Mutating a minibinder against an AIG2 family protein

The surface our binder covers belongs to an AIG2 family protein. It is built from strands, the loops around them and a neighboring helix, and it mixes hydrophobic side chains with polar and charged ones. The binder is a 65-residue minibinder that meets it with two helices joined by a loop.

The target, possibly a single domain of the protein: MQRYSVFSTSTSRQISSEDYQARIQRILNKRQRQSTPEYLYPWTELEAESASEISIVGFGSLINPESARRTLAAESVEAAEPCIVFGARRVYNYVMSDRSFQRYGHGCKPNERGVLNVHATGLASDFFNGLLLRLKRSDIVGFRLREHGYDLVPVTFVSYAKPGQSPQLAYCLTCRNPTLHGRRTLKDGVTPHPRYHTLCEQGCRHISTEFLDFFRHTTWVPLPQPARLQENPIPAAVASPVR

The starting binder: MSRALREARRDLEFLLRQREEYAEVSRFFEPKSPSAVRVRRRYEEILDERIEHAKRELEREERRA

Modelled complex:
């Protein structure tokens, strides 16, 4: 069983790191005992599904319609629905590949290669806004190629506009492997790629100023991990990495 | 007790526990801008709307039992 660890850059109170970690771990263990699906979902099973549509949460550049249309049919982009995802944290710890950084990294500092990831933590204080994309089967091949560094995990969501309805499940992109094909994929302390971040914010602003504010206050930028006894995680829900 | 009634009770209990855990954690972090306050308020409204929905579903199932 894979354990998700979170750490904080500051604290306004006196809870020990061990007490906080034990609390988080107990919540995660309790979630695992419930009949909630919580596994990496193989892409091959997704491609084999007989459903006419497949629900996937876009949490980064897929929020931007110009970016999404590079891969997805216009109908799928136009049908996208704003949503809130529960028990998961959006975080800048995915490392842009050397090939991508050669292509998109002009003018960037060497550490400015962070792109977004999601970790399903099960914590009530972890949530984020995104777009629910209802992909047609014809979208899947291109989507898999676009997102080849990620796996799938089920997440719970509600409509942003109508949150009082019953929650539903969708797939969400996630990377939990610190290396893939000999390449580092995860790094705390990587700086967000500035044009990638601008692209995400422009996509959110296109929806609304409120949606952009929600994105800004639910997106984490983790600091490099020092000795682990010196920092506690900051819940994204009530703090902004950008003030 | 019917399966639907058990599920309605379980759903409500989960959401109440989720709300309590959120309140517990959020006490330690104060929003530092008007936009952070609005985002926190919006999320709290979402949590409360989910709870109210679950209460109505439970009441409906209790009448059917």
């Amino acid at each position: 069983m894979q354990r998700y660890s979170v750490f904080s850059t500051s604290t306004s109170r006196q809870i020990s790191s061990e007490d906080y970690q034990a609390r988080i771990q107990r919540i995660l263990n309790k979630r695992q005992r419930q009949s909630t699906p919580e596994y990496l979902y193989p892409w091959t099973e997704l491609e084999a599904e007989s459903a006419s549509e497949i629900s996937i949460v876009g949490f980064g550049s897929l929020i931007n319609p110009e970016s999404a249309r590079r891969t997805l049919a216009a109908e799928s982009v136009e049908a996208a629905e704003p949503c809130i995802v529960f028990g998961a944290r959006r975080v800048y710890n995915y490392v842009m590949s050397d090939r991508s950084f050669q292509r998109y990294g002009h003018g960037c500092k060497p550490n400015e290669r962070g792109v977004l990831n999601v970790h399903a933590t099960g914590l009530a204080s972890d949530f984020f806004n995104g777009l629910l994309l209802r992909l047609k089967r014809s979208d899947i091949v291109g989507f898999r190629l676009r997102e080849h560094g990620y796996d799938l995990v089920p997440v719970t969501f509600v409509s942003y506009a109508k949150p009082g309805q019953s929650p539903q499940l969708a797939y969400c992109l996630t990377c939990r492997n610190p290396t893939l094909h000999g390449r580092r994929t995860l790094k705390d302390g990587v700086t967000p790629h500035p044009r990638y971040h601008t692209l995400c914010e422009q996509g959110c602003r296109h929806i609304s100023t409120e949606f952009l504010d929600f994105f800004r206050h639910t997106t984490w930028v983790p600091l490099p991990q020092p000795a682990r006894l010196q920092e506690n995680p900051i819940p994204a829900a009530v703090a902004s990495p950008v003030r | 007790m019917s399966r639907a009634l058990r599920e309605a009770r379980r759903d409500l209990e989960f959401l109440l526990r989720q709300r309590e855990e959120y309140a517990e954690v959020s006490r330690f972090f104060e929003p530092k801008s008007p936009s952070a306050v609005r985002v926190r308020r919006r999320y709290e409204e979402i949590l409360d709307e989910r709870i109210e929905h679950a209460k109505r579903e439970l009441e409906r199932e209790e009448r059917r039992a």

Every structure and verdict here is a computer model's view of the interface, and none is a laboratory measurement. Each trial makes one mutation in the binder and is compared with the parent, the best design up to that point.

Trial 1. Q18, in the binder's first helix, rests against A124 in a target loop. What happens with Q18F, which trades a polar amide for an aromatic ring?

Prediction: The mutation should boost binding, and it becomes part of the parent. F18 keeps the contact with target A124 and also reaches F86 and L123, while binder L47 and R50 pick up target F86 and P167, respectively. These nonpolar neighbors probably suit a ring better than an amide that prefers water.

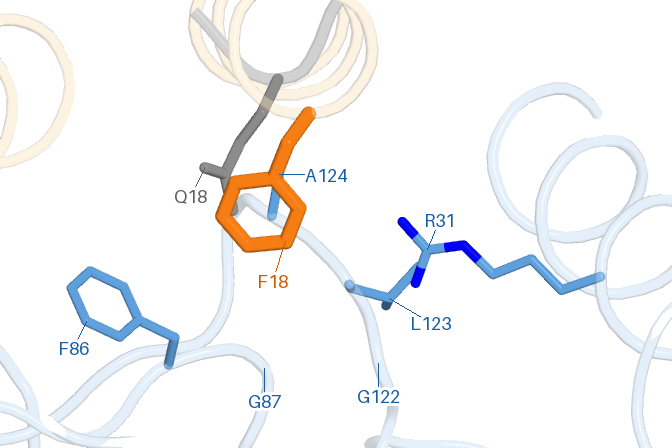
Q18F near target F86, L123 and A124, with the old side chain in gray, the new one in orange and target residues in blue. Throughout, dashed lines are the polar contacts of just the one model drawn; some don't hold up in repeat predictions, and the text doesn't count them.

Trial 2. In the binder's second helix, S35 lies against target D213 and hydrogen-bonds to H217. How does the larger hydroxyl-bearing side chain of S35Y fare?

Prediction: It is predicted to be very harmful, and the parent keeps serine. Y35 touches target D213 and Q230, but the bond to H217 is gone, and binder Y22 loses target S125. Tyrosine likely holds its hydroxyl too far out to stand in for serine's.

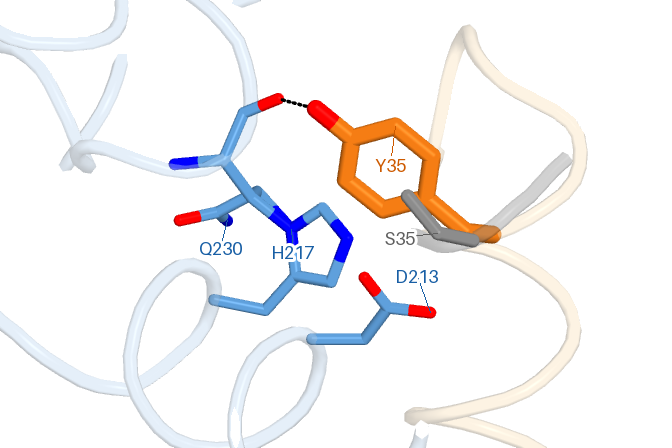
S35Y with target D213, H217 and Q230.

Trial 3. F29 sits in the binder's loop and has no steady contact with the target. What follows when F29G removes its side chain?

Prediction: Binding is expected to diminish, so F29 stays. Glycine makes no steady contact either, yet the binder shifts on the target. The contacts do not explain the loss, although the ring may help the loop hold its shape.

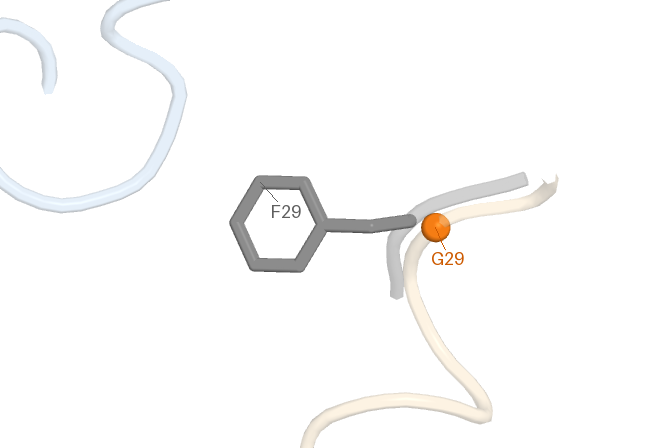
F29G, with no target residue close enough to draw.

Trial 4. In the parent, E21 of the binder's first helix forms a salt bridge with target R31. What about E21D, with the same charge on a shorter side chain?

Prediction: The model rates this as harmful, and it is dropped. D21 loses the bridge and only grazes target A124. The binder moves, and its A36 loses a backbone hydrogen bond to target H217. Aspartate probably falls short of the arginine.

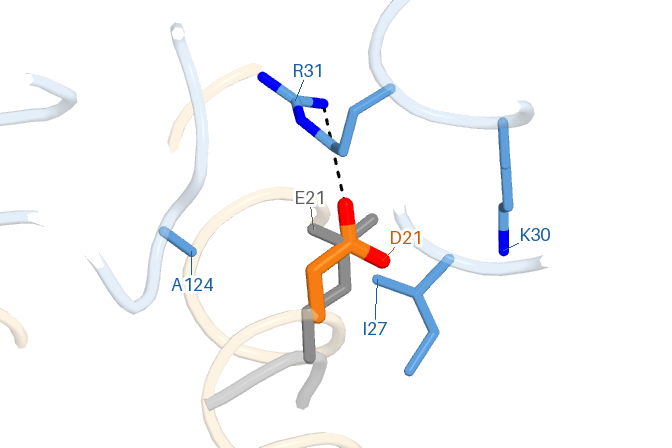
E21D with target I27, K30, R31 and A124.

Trial 5. F28, at the end of the binder's first helix, leans on target Y20 and R23 in the parent. What does F28L do?

Prediction: The swap is predicted to be harmless but brings no clear gain, so the parent stands. In a shifted pose, L28 touches target R23 and I27 and makes a backbone hydrogen bond to R23. Binder E21 and E49 gain contacts while Y22 loses one. This position seems able to use either hydrophobic side chain.

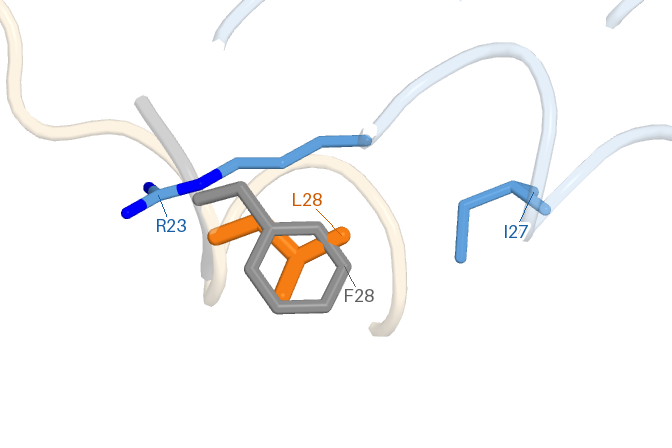
F28L with target R23 and I27.

Trial 6. Return to the binder's F29, which has no stable partner on the target. Glycine loosens a backbone, whereas proline restricts it. What comes of F29P?

Prediction: This too is expected to diminish binding and is set aside. P29 finds no lasting contact, the pose changes, and binder Y22 leaves target S125. Since flexible and rigid replacements both lose, the phenylalanine itself may support the binder's shape.

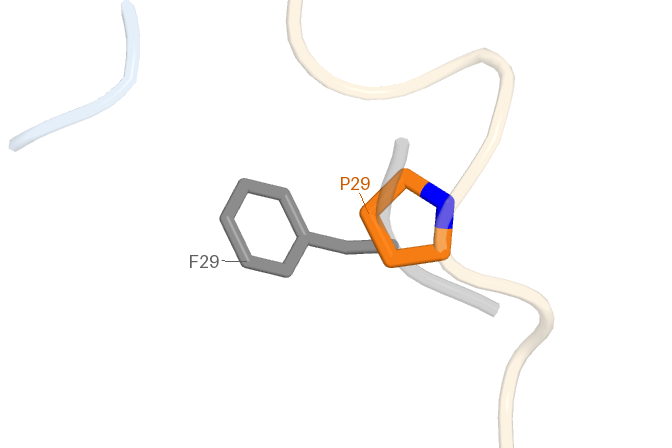
F29P, with no target residue within drawing range.

Trial 7. A36, early in the binder's second helix, touches target H217 and hydrogen-bonds to it through the backbone. What is the effect of A36P?

Prediction: Modelled binding diminishes sharply, and alanine is retained. P36 still touches target H217, but the hydrogen bond disappears, plausibly because proline has no backbone NH to donate. As the binder shifts, its S35 loses target D213, Y43 loses a hydrogen bond to the backbone of target A124, and Y22 loses target S125. New contacts from binder D11 and F14 do not make up for this.

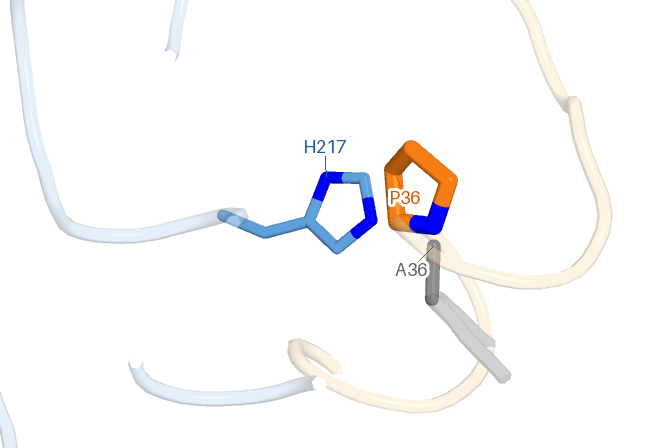
A36P beside target H217.

Trial 8. A36F changes the same binder alanine, with its side chain and backbone both meeting target H217, while keeping the backbone NH. How does that turn out?

Prediction: It is predicted to be harmful, though less so than proline, and is not kept. F36 lies against target H217, but again the pose shifts and the hydrogen bond is lost. Together the two variants suggest a close fit that needs a small side chain as well as an ordinary backbone.

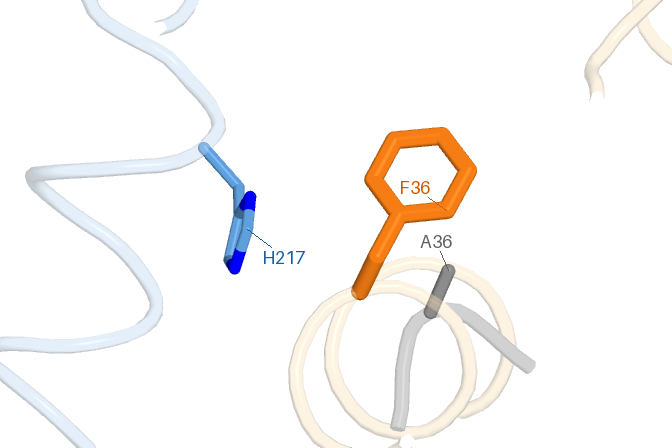
A36F beside target H217.

Trial 9. Farther along the binder's second helix, R50 lies across target F86 and P167. What happens when R50A cuts it back to a methyl group?

Prediction: The mutation is predicted to be helpful and joins Q18F in the parent. A50 only brushes target V158 and Q165, but the binder resettles so that its F14 meets target F86 and T156 and its D11 meets P167. Binder Y22 gives up target A124 and S125, and A36 gives up its backbone bond to H217, so that bond is evidently not essential in every pose. Removing a long, charged side chain probably lets the first helix reach this nonpolar patch.

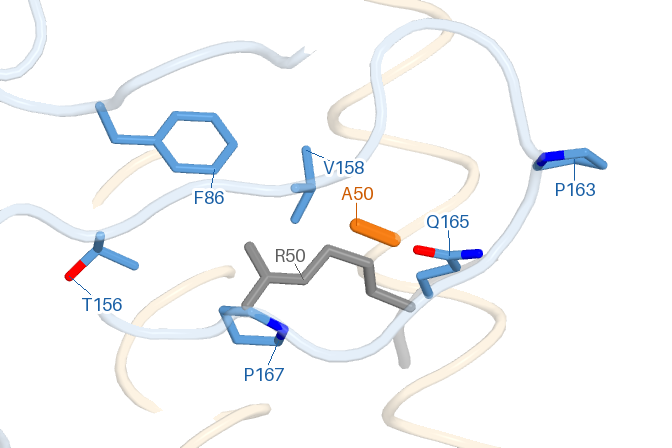
R50A with target F86, T156, V158, P163, Q165 and P167.

Trial 10. V25, within the binder's first helix, touches target S125. What does a proline do there, in V25P?

Prediction: The change appears harmless in the model, with no clear benefit, and valine remains. P25 has no steady target contact, but in the altered pose binder L15, E21 and Y22 gain target F86, A124 and F127, respectively. Proline usually disturbs a helix, so these gains may be offsetting a cost.

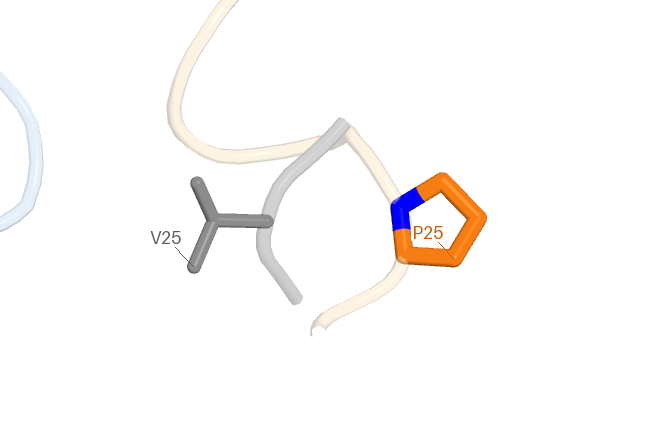
V25P, with no target residue near enough to show.

Trial 11. Binder F14 now rests on target F86 and T156. How does the negatively charged side chain of F14E fare?

Prediction: Computed binding diminishes, so F14 is kept. E14 holds no steady contact, and the binder shifts. Its D11, Y43 and I46 lose target P167, F214 and Y160, respectively, although a few contacts form elsewhere. A carboxylate is likely a poor substitute for a ring against the target's phenylalanine.

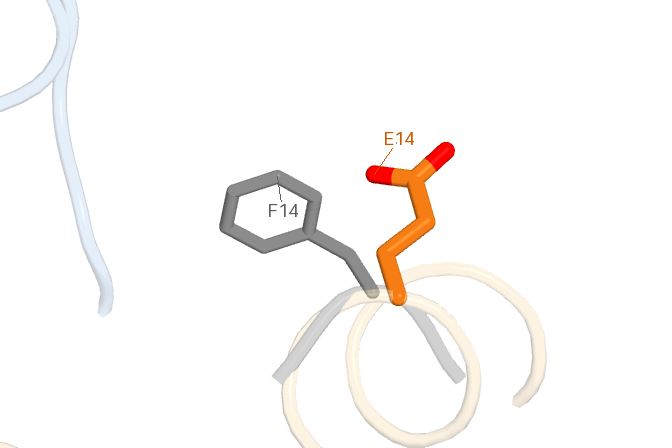
F14E, with no target residue close enough to appear.

Trial 12. I46, in the binder's second helix, fits against target I84 and Y160. I46V removes a single carbon. Does that matter?

Prediction: It does, and being predicted harmful, it is left out. V46 touches target V158 instead, and in the new pose binder F14 and D11 lose their target contacts, despite some gains elsewhere. Isoleucine's extra reach probably helps seat both helices.

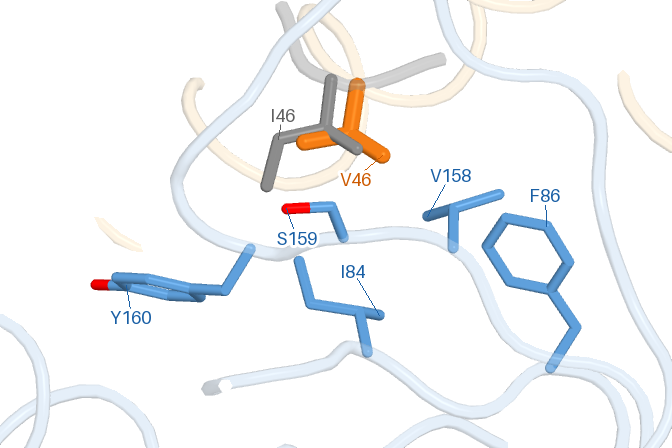
I46V with target I84, F86, V158, S159 and Y160.

Trial 13. Next door, binder L47 touches target F86. What about L47I, which keeps the size and moves the branch point?

Prediction: The mutation is expected to be neutral, and the parent is unchanged. I47 touches the same target F86, which suggests that hydrophobic bulk matters more here than exact shape.

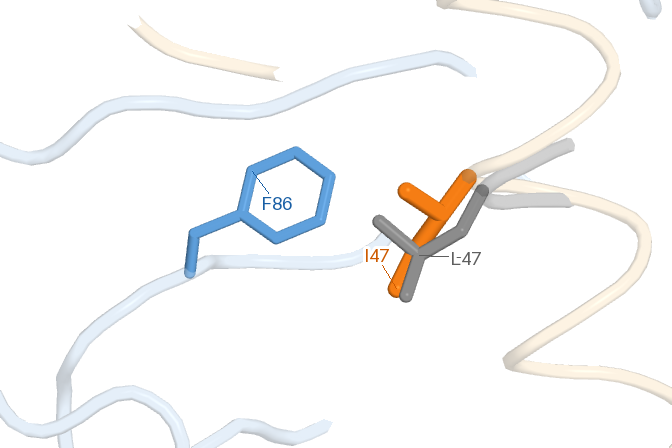
L47I beside target F86.

Trial 14. Binder V39 sits against D213, F214 and H217 of the target helix. With an aspartate so close, what does V39R bring?

Prediction: It is predicted to be severely harmful and is discarded. The model can no longer place the binder with confidence, so there are no new contacts to trust. Arginine is presumably too long and too polar for the space valine fills, whatever attraction the aspartate offers.

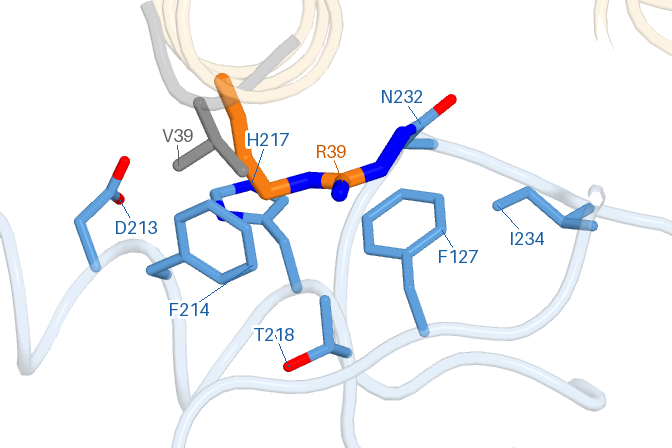
V39R with target F127, D213, F214, H217 and T218.

Trial 15. Binder Y43 lies among target I84, F86, F127 and F214. What happens when Y43F takes away its hydroxyl?

Prediction: This is predicted to boost binding, and it is carried forward. F43 keeps the same partners, while binder F18 loses target G87 and L123. The starting design has a hydrogen bond from Y43 to the backbone of target A124, but this parent does not. The likely gain comes from no longer burying an unpaired polar group among hydrophobic residues.

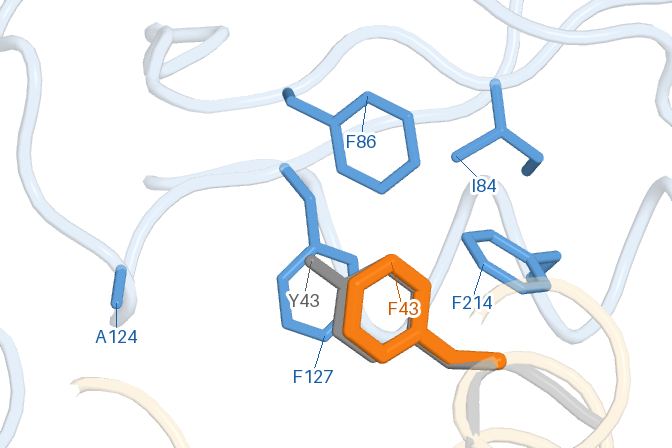
Y43F with target I84, F86, A124, F127 and F214.

The best design overall combines Q18F, R50A and Y43F. It is predicted to bind far better than the starting binder, and its interface is modelled with confidence.

The final binder: MSRALREARRDLEFLLRFREEYAEVSRFFEPKSPSAVRVRRRFEEILDEAIEHAKRELEREERRA

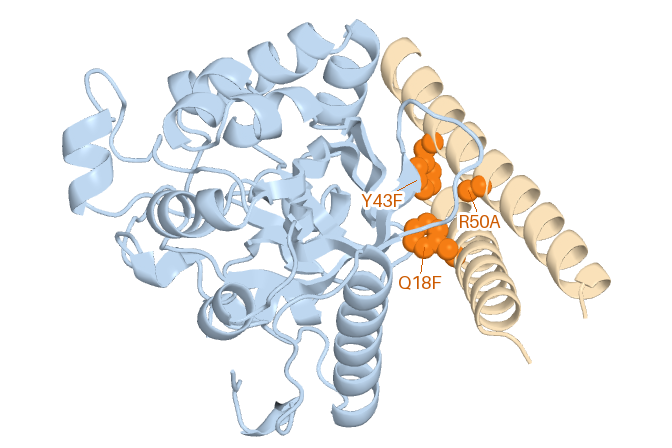
The final complex, with the target in pale blue, the binder in pale orange and the side chains changed by Q18F, R50A and Y43F as orange spheres.

So what does this target want? Above all, the predictions favor hydrophobic cover for its I84, F86, F127 and F214. On the binder, that means phenylalanine at 14, 18 and 43, isoleucine rather than valine at 46, and leucine or isoleucine at 47, with alanine at 50 apparently leaving room for the fit.

Against the target helix, they favor the binder's compact S35, A36 and V39. Polar contacts border this core: binder R38 pairs with target D213, R42 with target E210 and the backbone of Y160, and H53 with target G164 and S166, though no trial tests those three binder residues. Binder positions 25 and 28 look more tolerant.

The predictions argue against bulky side chains at binder positions 35, 36 and 39, proline at 36, and charged or unpaired polar groups on the hydrophobic patch. They also disfavor shortening the binder's E21 or replacing its F29 with glycine or proline, even though that loop residue has no steady contact with the target.